Scientist: The target is a 4'-phosphopantetheinyl transferase domain-containing protein from Lachnospiraceae.

Target sequence: MMEKKEGIAVYIYRMQDKRDDKSQSPLFLSRAAARYAFGEGGEGPSKEASFRVEKGLRGKPYFPEYPWLHFSISHSGDFWACAMAAQEVGLDLQQHTKGRREHISKRFFHPLENEYLKKNNYRDFFDVWAAKESYVKFTGSGIGEDFGGFSAASEDGLAKEINGIQLRSIPFSPDYSLCLCAKEIQNVSLYYENA

Starting minibinder: MISPDARNMAKLVRRAVLYEYRRQFGPDALRPGNEDLFRAFLARFRGELDQDPDDYKPIALRVYEELADNGLSVSDFDDN

A model of the two together, with the target as the first chain:
Amino acid sequence: MMEKKEGIAVYIYRMQDKRDDKSQSPLFLSRAAARYAFGEGGEGPSKEASFRVEKGLRGKPYFPEYPWLHFSISHSGDFWACAMAAQEVGLDLQQHTKGRREHISKRFFHPLENEYLKKNNYRDFFDVWAAKESYVKFTGSGIGEDFGGFSAASEDGLAKEINGIQLRSIPFSPDYSLCLCAKEIQNVSLYYENA
Amino acid sequence: MISPDARNMAKLVRRAVLYEYRRQFGPDALRPGNEDLFRAFLARFRGELDQDPDDYKPIALRVYEELADNGLSVSDFDDN
């Protein structure tokens, strides 16, 4: 049996081909899962150890052979990232882009988020987006979630929790937003790996 | 050729459009068999975009065309 893990680990890999995440994702995921589950060195005890992935009812992927090991995957720009934990987890990575962030916010975000973003001239748009998406990934609702009906922001800034579920923005790069969502976020290890 | 900025923005708009469809018609409308409703929504949503200014519209129209072609079965949650 794998040892119990108490912390959340976030693994970030640079993609070799930004458009071919389907071929790279299984490799990165198996590598991250092995490292998290089996510890330093990142390899399983057997060549036949497998991190086979299936999708749940709403499309959230899981490891049927390791039900205790939860993960969430995100890729954007040059990077692929995942979170690994012994609890349900959501993760979103979002490259900052130029464009009409105001239009998207006004049309699709919660009023409290729009008030917050107006105050900072939409500087924090991608932080809010990543926070909202990480929460959606945590709940497993996918596009069935009422995205505009909850707020990842308050008067004081980005929300630290939504409905008792914690959110943590993780500084990774000035050109990216990265947000982690889980019931309890105490210890987070960040691993930045070359592909 | 689409710039990396435009590609990323199109991904955001795509998810936002799907969230709006769910908001208007409820989660049951995401089930297979609602293709006519989804296409009617996309046609109305496109008409609303014609009232929006400037460079957002071309990105949104590209997203609309892609969704109309691919339907409701698209998964955007993780590595799918």
């Amino acid at each position: 049996m794998m040892e119990k893990k108490e912390g959340i680990a976030v693994y970030i890999y640079r993609m070799q081909d930004k458009r071919d995440d389907k071929s790279q994702s299984p490799l990165f995921l198996s590598r991250a899962a092995a490292r998290y589950a089996f510890g330093e060195g990142g390899e399983g005890p057997s060549k036949e150890a497998s991190f086979r992935v299936e999708k749940g009812l709403r499309g959230k992927p899981y490891f049927p052979e390791y039900p205790w090991l939860h993960f969430s995957i995100s890729h954007s720009g040059d990077f692929w990232a995942c979170a690994m934990a012994a609890q349900e987890v959501g993760l979103d990575l979002q490259q900052h882009t130029k464009g009409r962030r105001e239009h998207i916010s006004k049309r699709f975000f919660h009023p409290l988020e729009n008030e917050y973003l107006k105050k900072n001239n939409y500087r924090d748009f991608f932080d809010v987006w990543a926070a909202k998406e990480s929460y959606v990934k945590f709940t497993g609702s996918g596009i069935g979630e009422d995205f505009g009906g909850f707020s990842a922001a308050s008067e004081d800034g980005l929300a630290k929790e939504i409905n008792g579920i914690q959110l943590r923005s993780i500084p990774f790069s000035p050109d990216y937003s990265l947000c982690l969502c889980a019931k309890e976020i105490q210890n987070v290890s960040l691993y930045y790996e070359n592909a | 050729m689409i710039s990396p900025d435009a590609r990323n923005m199109a991904k955001l708009v795509r998810r936002a459009v799907l969230y709006e469809y769910r908001r208007q018609f409820g989660p049951d409308a995401l089930r297979p068999g609602n293709e006519d409703l989804f296409r009617a929504f996309l046609a109305r949503f496109r008409g609303e975009l014609d009232q929006d200014p400037d460079d957002y519209k071309p990105i949104a129209l590209r997203v609309y065309e892609e969704l109309a072609d691919n339907g409701l079965s698209v998964s955007d949650f993780d590595d799918n």

Colleague: All structures here are predictions, and the binding outcomes are computed from them rather than measured.

Scientist: What do the binder replacements E20→L and R22→Y, both in helix 1, do?

Colleague: They bring a large predicted loss. In the parent sequence, E20 lies against target F108, while R22 hydrogen-bonds to the backbone of target G144 and lines the acidic E145 and D146. The mutant cannot be placed reliably, so its contacts are unknown. Removing a positive charge beside that acidic loop may hurt, but the two effects cannot be separated.

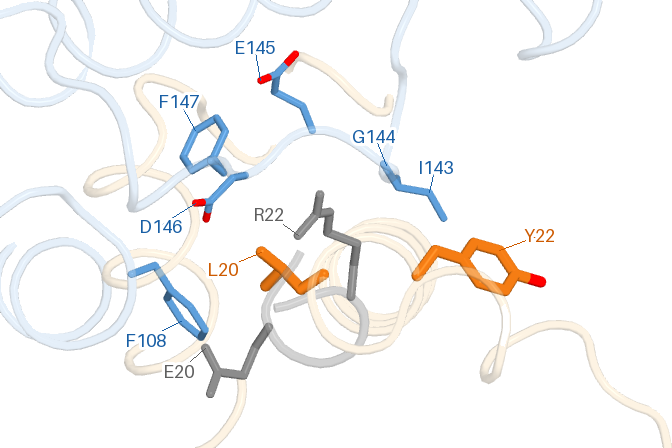
E20→L and R22→Y are laid onto the parent pose near target F108 and I143 to F147, with old side chains gray, new ones orange and target residues blue. These views use one predicted model apiece and draw its polar contacts as dashes; a bond that most other predictions lack is treated as absent in the text.

Scientist: How about F45→L in helix 2 with D52→Y in the following loop?

Colleague: That mutant outperforms in silico and becomes the parent sequence. Binder F45 rests on target R107 and F108, whereas leucine only grazes R107. Position 52 trades a salt bridge with target R107 for packing against H103, and binder N8 gains a hydrogen bond to target T97. The new contacts may outweigh the old, though neither replacement earns the credit alone.

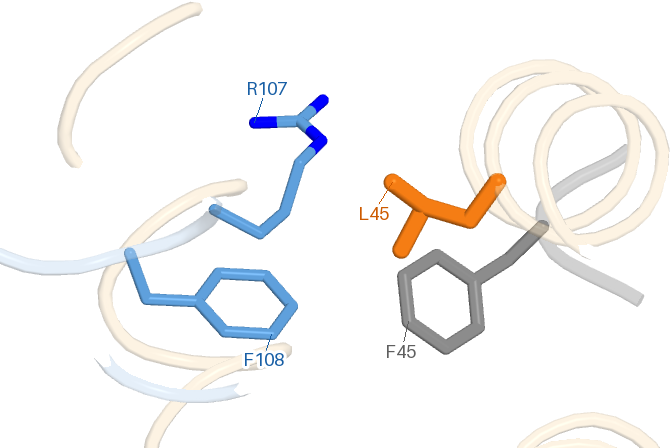
F45→L is shown beside target R107 and F108.

Scientist: And L18→F with R23→M, in helix 1?

Colleague: Predicted binding is essentially unchanged, so the parent sequence stays. Phenylalanine sits against target I143, which leucine only brushes, but methionine gives up the arginine's contact with target D146. The binder also shifts, and the gains and losses may cancel.

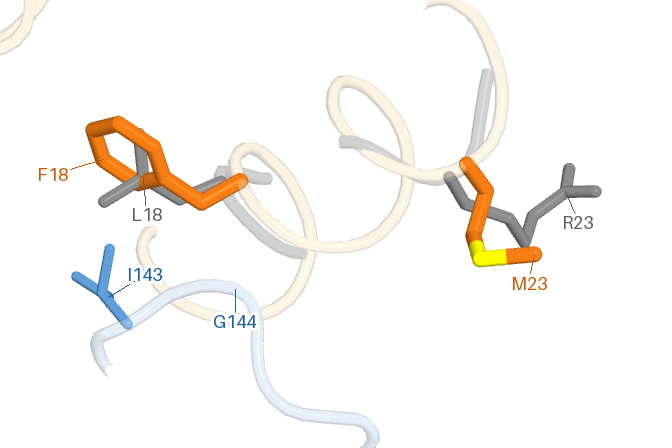
L18→F and R23→M appear with target I143 and G144, the old binder laid onto the new pose.

Scientist: What happens with N8→Y and V17→M in the same helix?

Colleague: The pair is predicted to impair binding. Binder N8 hydrogen-bonds to target T97; tyrosine instead bonds to the backbone of target Q95 and reaches F126 and W129. Methionine loses the valine's contact with target F108. The binder moves, taking its L12 off target I104 and F125, so the added bulk may disturb neighboring packing.

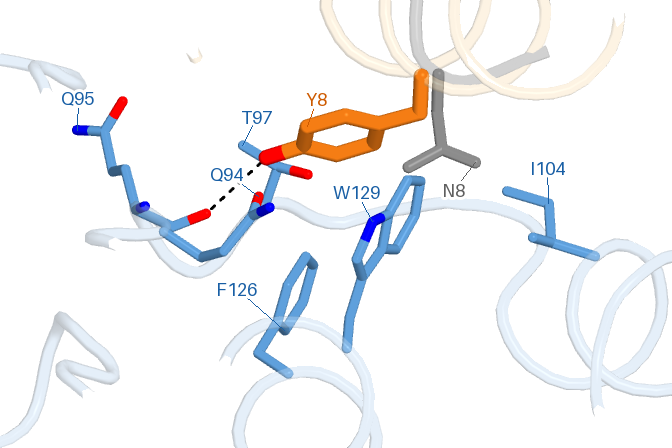
N8→Y is drawn with target Q95, T97, F126 and W129, the old binder laid onto the new pose.

Scientist: What about L12→E alone?

Colleague: It is predicted to bind far worse. From helix 1, the leucine nestles among target I104, F125 and W129. The mutant has no dependable pose, but the likely problem is the cost of burying a charged carboxylate among nonpolar side chains.

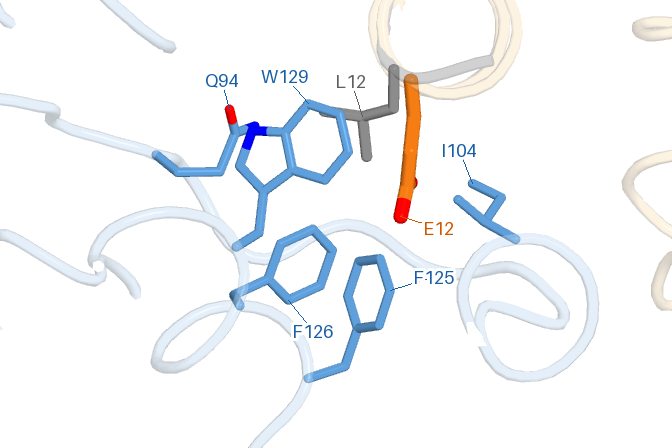
L12→E is laid onto the parent pose among target I104, F125, F126 and W129.

Scientist: How do D5→N and L18→V fare in helix 1?

Colleague: They come out behind in the prediction. Aspartate lies against target T97 and K98, while asparagine hydrogen-bonds to T97 and the K98 backbone. Valine meets target I143 and G144, where leucine only skims I143. These local contacts don't explain the loss, but the pose changes and binder N8 loses its hold on target T97, which may matter more.

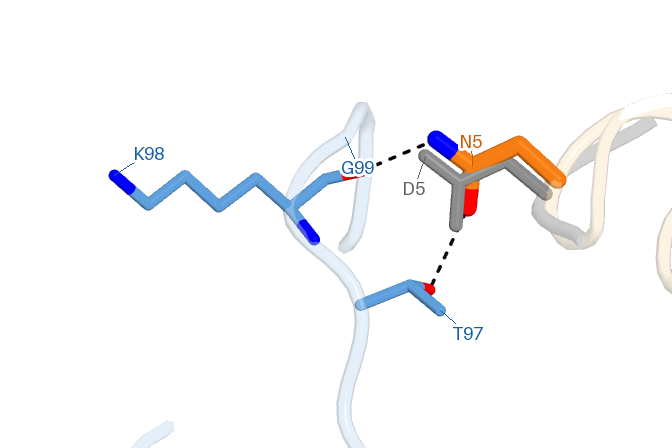
D5→N is shown by target T97, K98 and G99, the old binder laid onto the new pose.

Scientist: What does V13→L do, also in helix 1?

Colleague: It is predicted to improve binding and joins the parent sequence. Valine touches target I104, while leucine spans both I104 and F108. One extra carbon apparently lets it cover this hydrophobic patch more fully, even though binder L12 loses its own contact with I104.

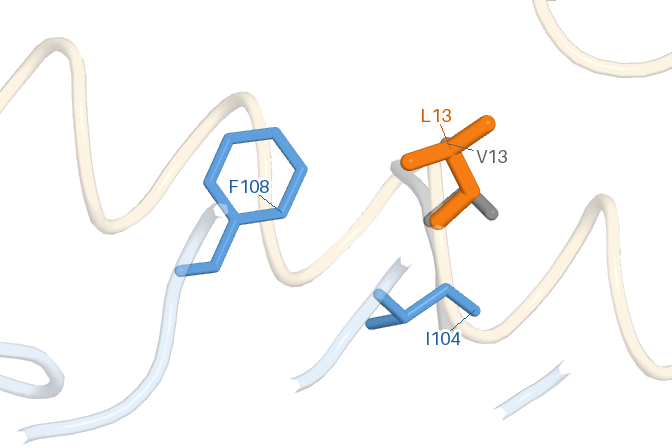
V13→L is shown with target I104 and F108.

Scientist: And V17→L, one turn along?

Colleague: That underperforms in silico, so valine stays. Both side chains lie on target F108, but in the mutant, binder L13 leaves target I104 and binder D55 loses a salt bridge to target R100. The larger residue may unsettle the fit around it.

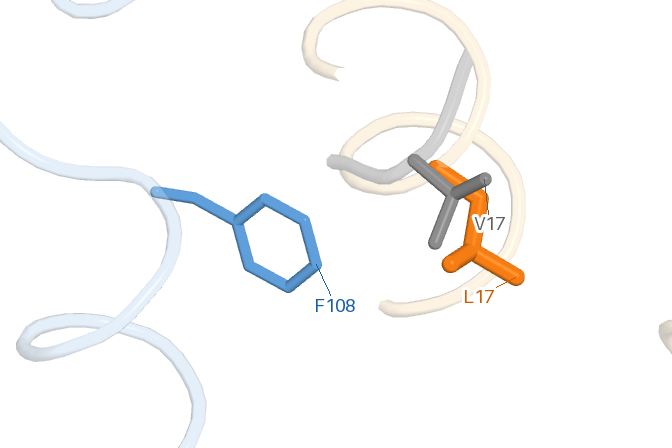
V17→L is drawn next to target F108.

Scientist: What comes of Y19→F with R23→Y, further along that helix?

Colleague: A predicted loss. Binder Y19 hydrogen-bonds to target E133 and sets its ring against V136 and F147. Phenylalanine keeps those two ring contacts but has no hydroxyl for the bond. At binder position 23, tyrosine retains target D146 but loses G148, and brings no positive charge to the acidic loop. Either change could be responsible.

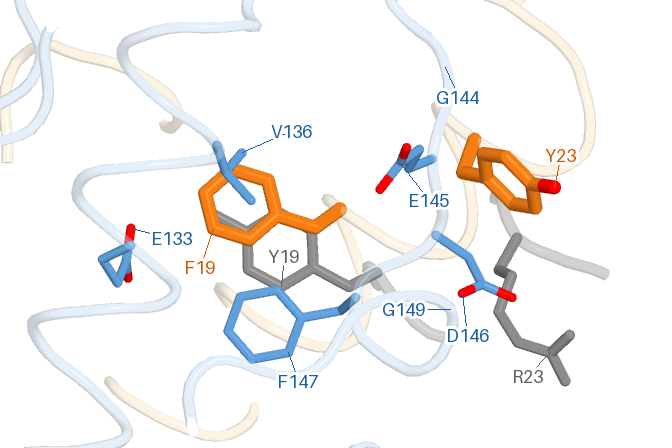
Y19→F and R23→Y appear with target E133, V136, D146 and F147.

Scientist: How does L13→M with Y19→I compare?

Colleague: It falls far behind in the prediction. Methionine only grazes target F108, where leucine covers I104 and F108. Isoleucine cannot make the tyrosine's hydrogen bond to target E133 and, in an altered pose, lies by E145, D146 and F147. Disturbing two anchoring points together may explain the size of the drop.

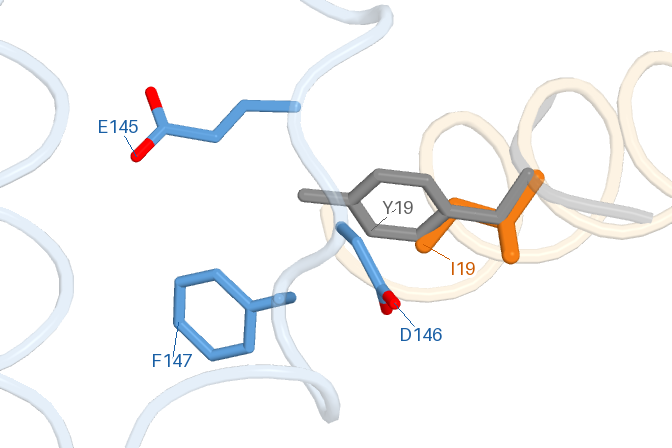
Y19→I is shown with target E145, D146 and F147, the old binder laid onto the new pose.

Scientist: What about D5→L and R23→A, at opposite ends of helix 1?

Colleague: They are predicted to impair binding severely. Aspartate sits by target K98, whereas leucine contacts I104 and W129 in a changed pose. Alanine loses the arginine's contacts with target D146 and G148. Perhaps one end of the helix is drawn toward the hydrophobic patch while the other is released.

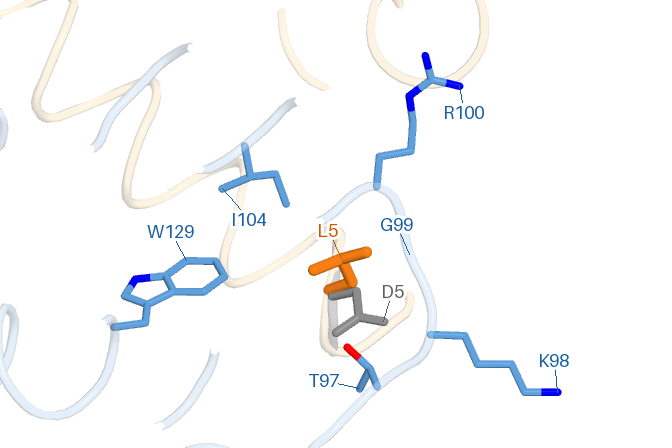
D5→L is drawn with target K98, I104 and W129, the old binder laid onto the new pose.

Scientist: And D5→W together with Y56→Q in helix 3?

Colleague: This mutant is predicted to bind worse. Position 5 moves from target K98 to T97. Glutamine hydrogen-bonds to the backbone of target R100, replacing the tyrosine's packing against R100 and H103. Binder M9 and D55 also lose R100, including a salt bridge, and the new bond may not compensate.

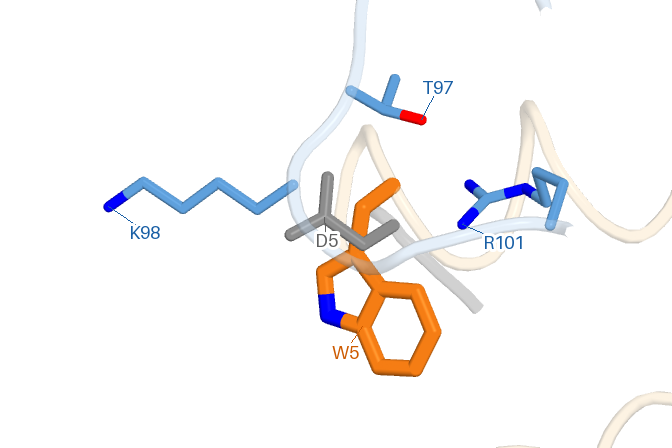
D5→W is shown near target T97, K98 and R101.

Scientist: What follows from L13→E and R22→E?

Colleague: The mutant underperforms by a wide margin in silico. Binder E13 forms a salt bridge with target R107 and still touches F108, but loses I104. Position 22 leaves target G144 and E145 for I143. Plausibly, one carboxylate suits the hydrophobic patch poorly and the other is repelled by the acidic loop.

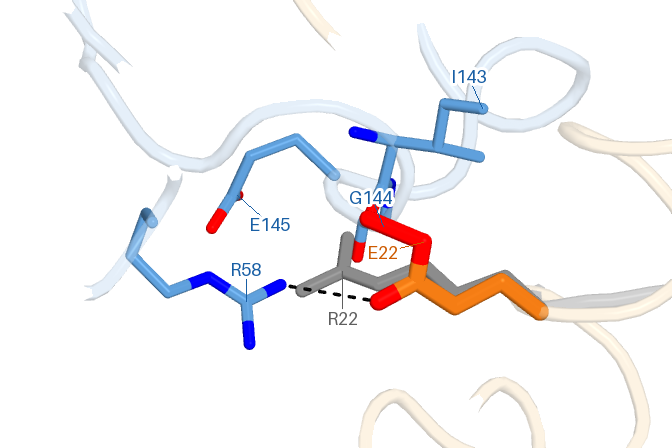
R22→E appears with target R58, I143, G144 and E145.

Scientist: How about E20→Q in helix 1 and E48→Q in helix 2?

Colleague: Together they give a predicted loss. In the parent sequence, E20 rests on target F108 and E48 forms a salt bridge with target R107. Neither glutamine holds a lasting contact, and the binder shifts. The amides are similar in size to the acids, which suggests that negative charge matters here.

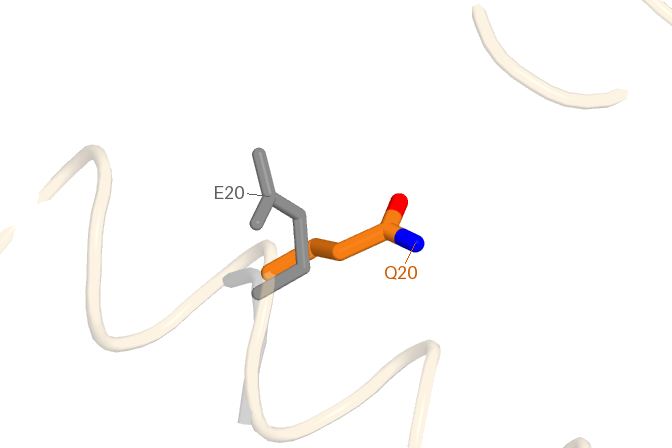
E20→Q is shown with the old binder laid onto the new pose and no target residue near enough to draw.

Scientist: What do the loop replacements Y52→D and P53→S do?

Colleague: They come out ahead in the prediction and are kept. Both old residues touch target H103, while neither the restored aspartate nor the serine engages the target consistently. Instead, binder D54 gains a salt bridge to target R100 and a hydrogen bond to H103, as binder D55 and Y56 let go of R100. Removing proline may let the loop rearrange, but no mutant isolates that effect.

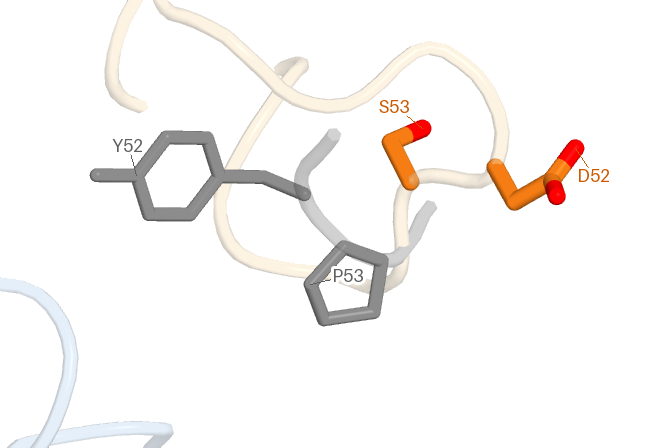
Y52→D and P53→S are shown with the old binder laid onto the new pose and no target residue near enough to draw.

Scientist: Which design is best overall?

Colleague: That last mutant, which is predicted to bind far better than the start and has a confidently modelled interface. It carries V13→L, F45→L and P53→S, with position 52 back at aspartate.

Final sequence: MISPDARNMAKLLRRAVLYEYRRQFGPDALRPGNEDLFRAFLARLRGELDQDSDDYKPIALRVYEELADNGLSVSDFDDN

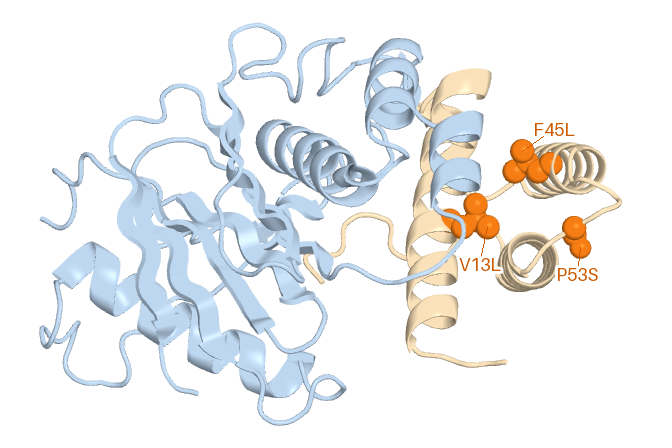
The final complex has the target in pale blue and the binder in pale orange, with side chains that differ from the start as orange spheres.

Scientist: So what does this target want from a binder?

Colleague: The predictions favor a helix with well-sized hydrophobic side chains at its center: binder L12 against target F125 and W129, L13 across I104 and F108, and the smaller V17 on F108. These preferences are the clearest, because each rests on a single replacement.

The evidence for the surrounding positions comes from pairs and is less certain. It favors binder Y19, with a hydroxyl for target E133 and a ring for V136 and F147, and arginines at 22 and 23 along the target's acidic loop. Small polar residues at binder 5 and 8 suit target T97 and K98, and acids at binder 20 and 48 suit target R107. The final model also has salt bridges from binder R15 to target E133 and from binder D54 to target R100, though neither position is varied.

The predictions argue against charge in the hydrophobic center, extra bulk at binder 17 and large nonpolar residues at binder 5. They also suggest judging each new contact by what the rest of the interface gives up for it.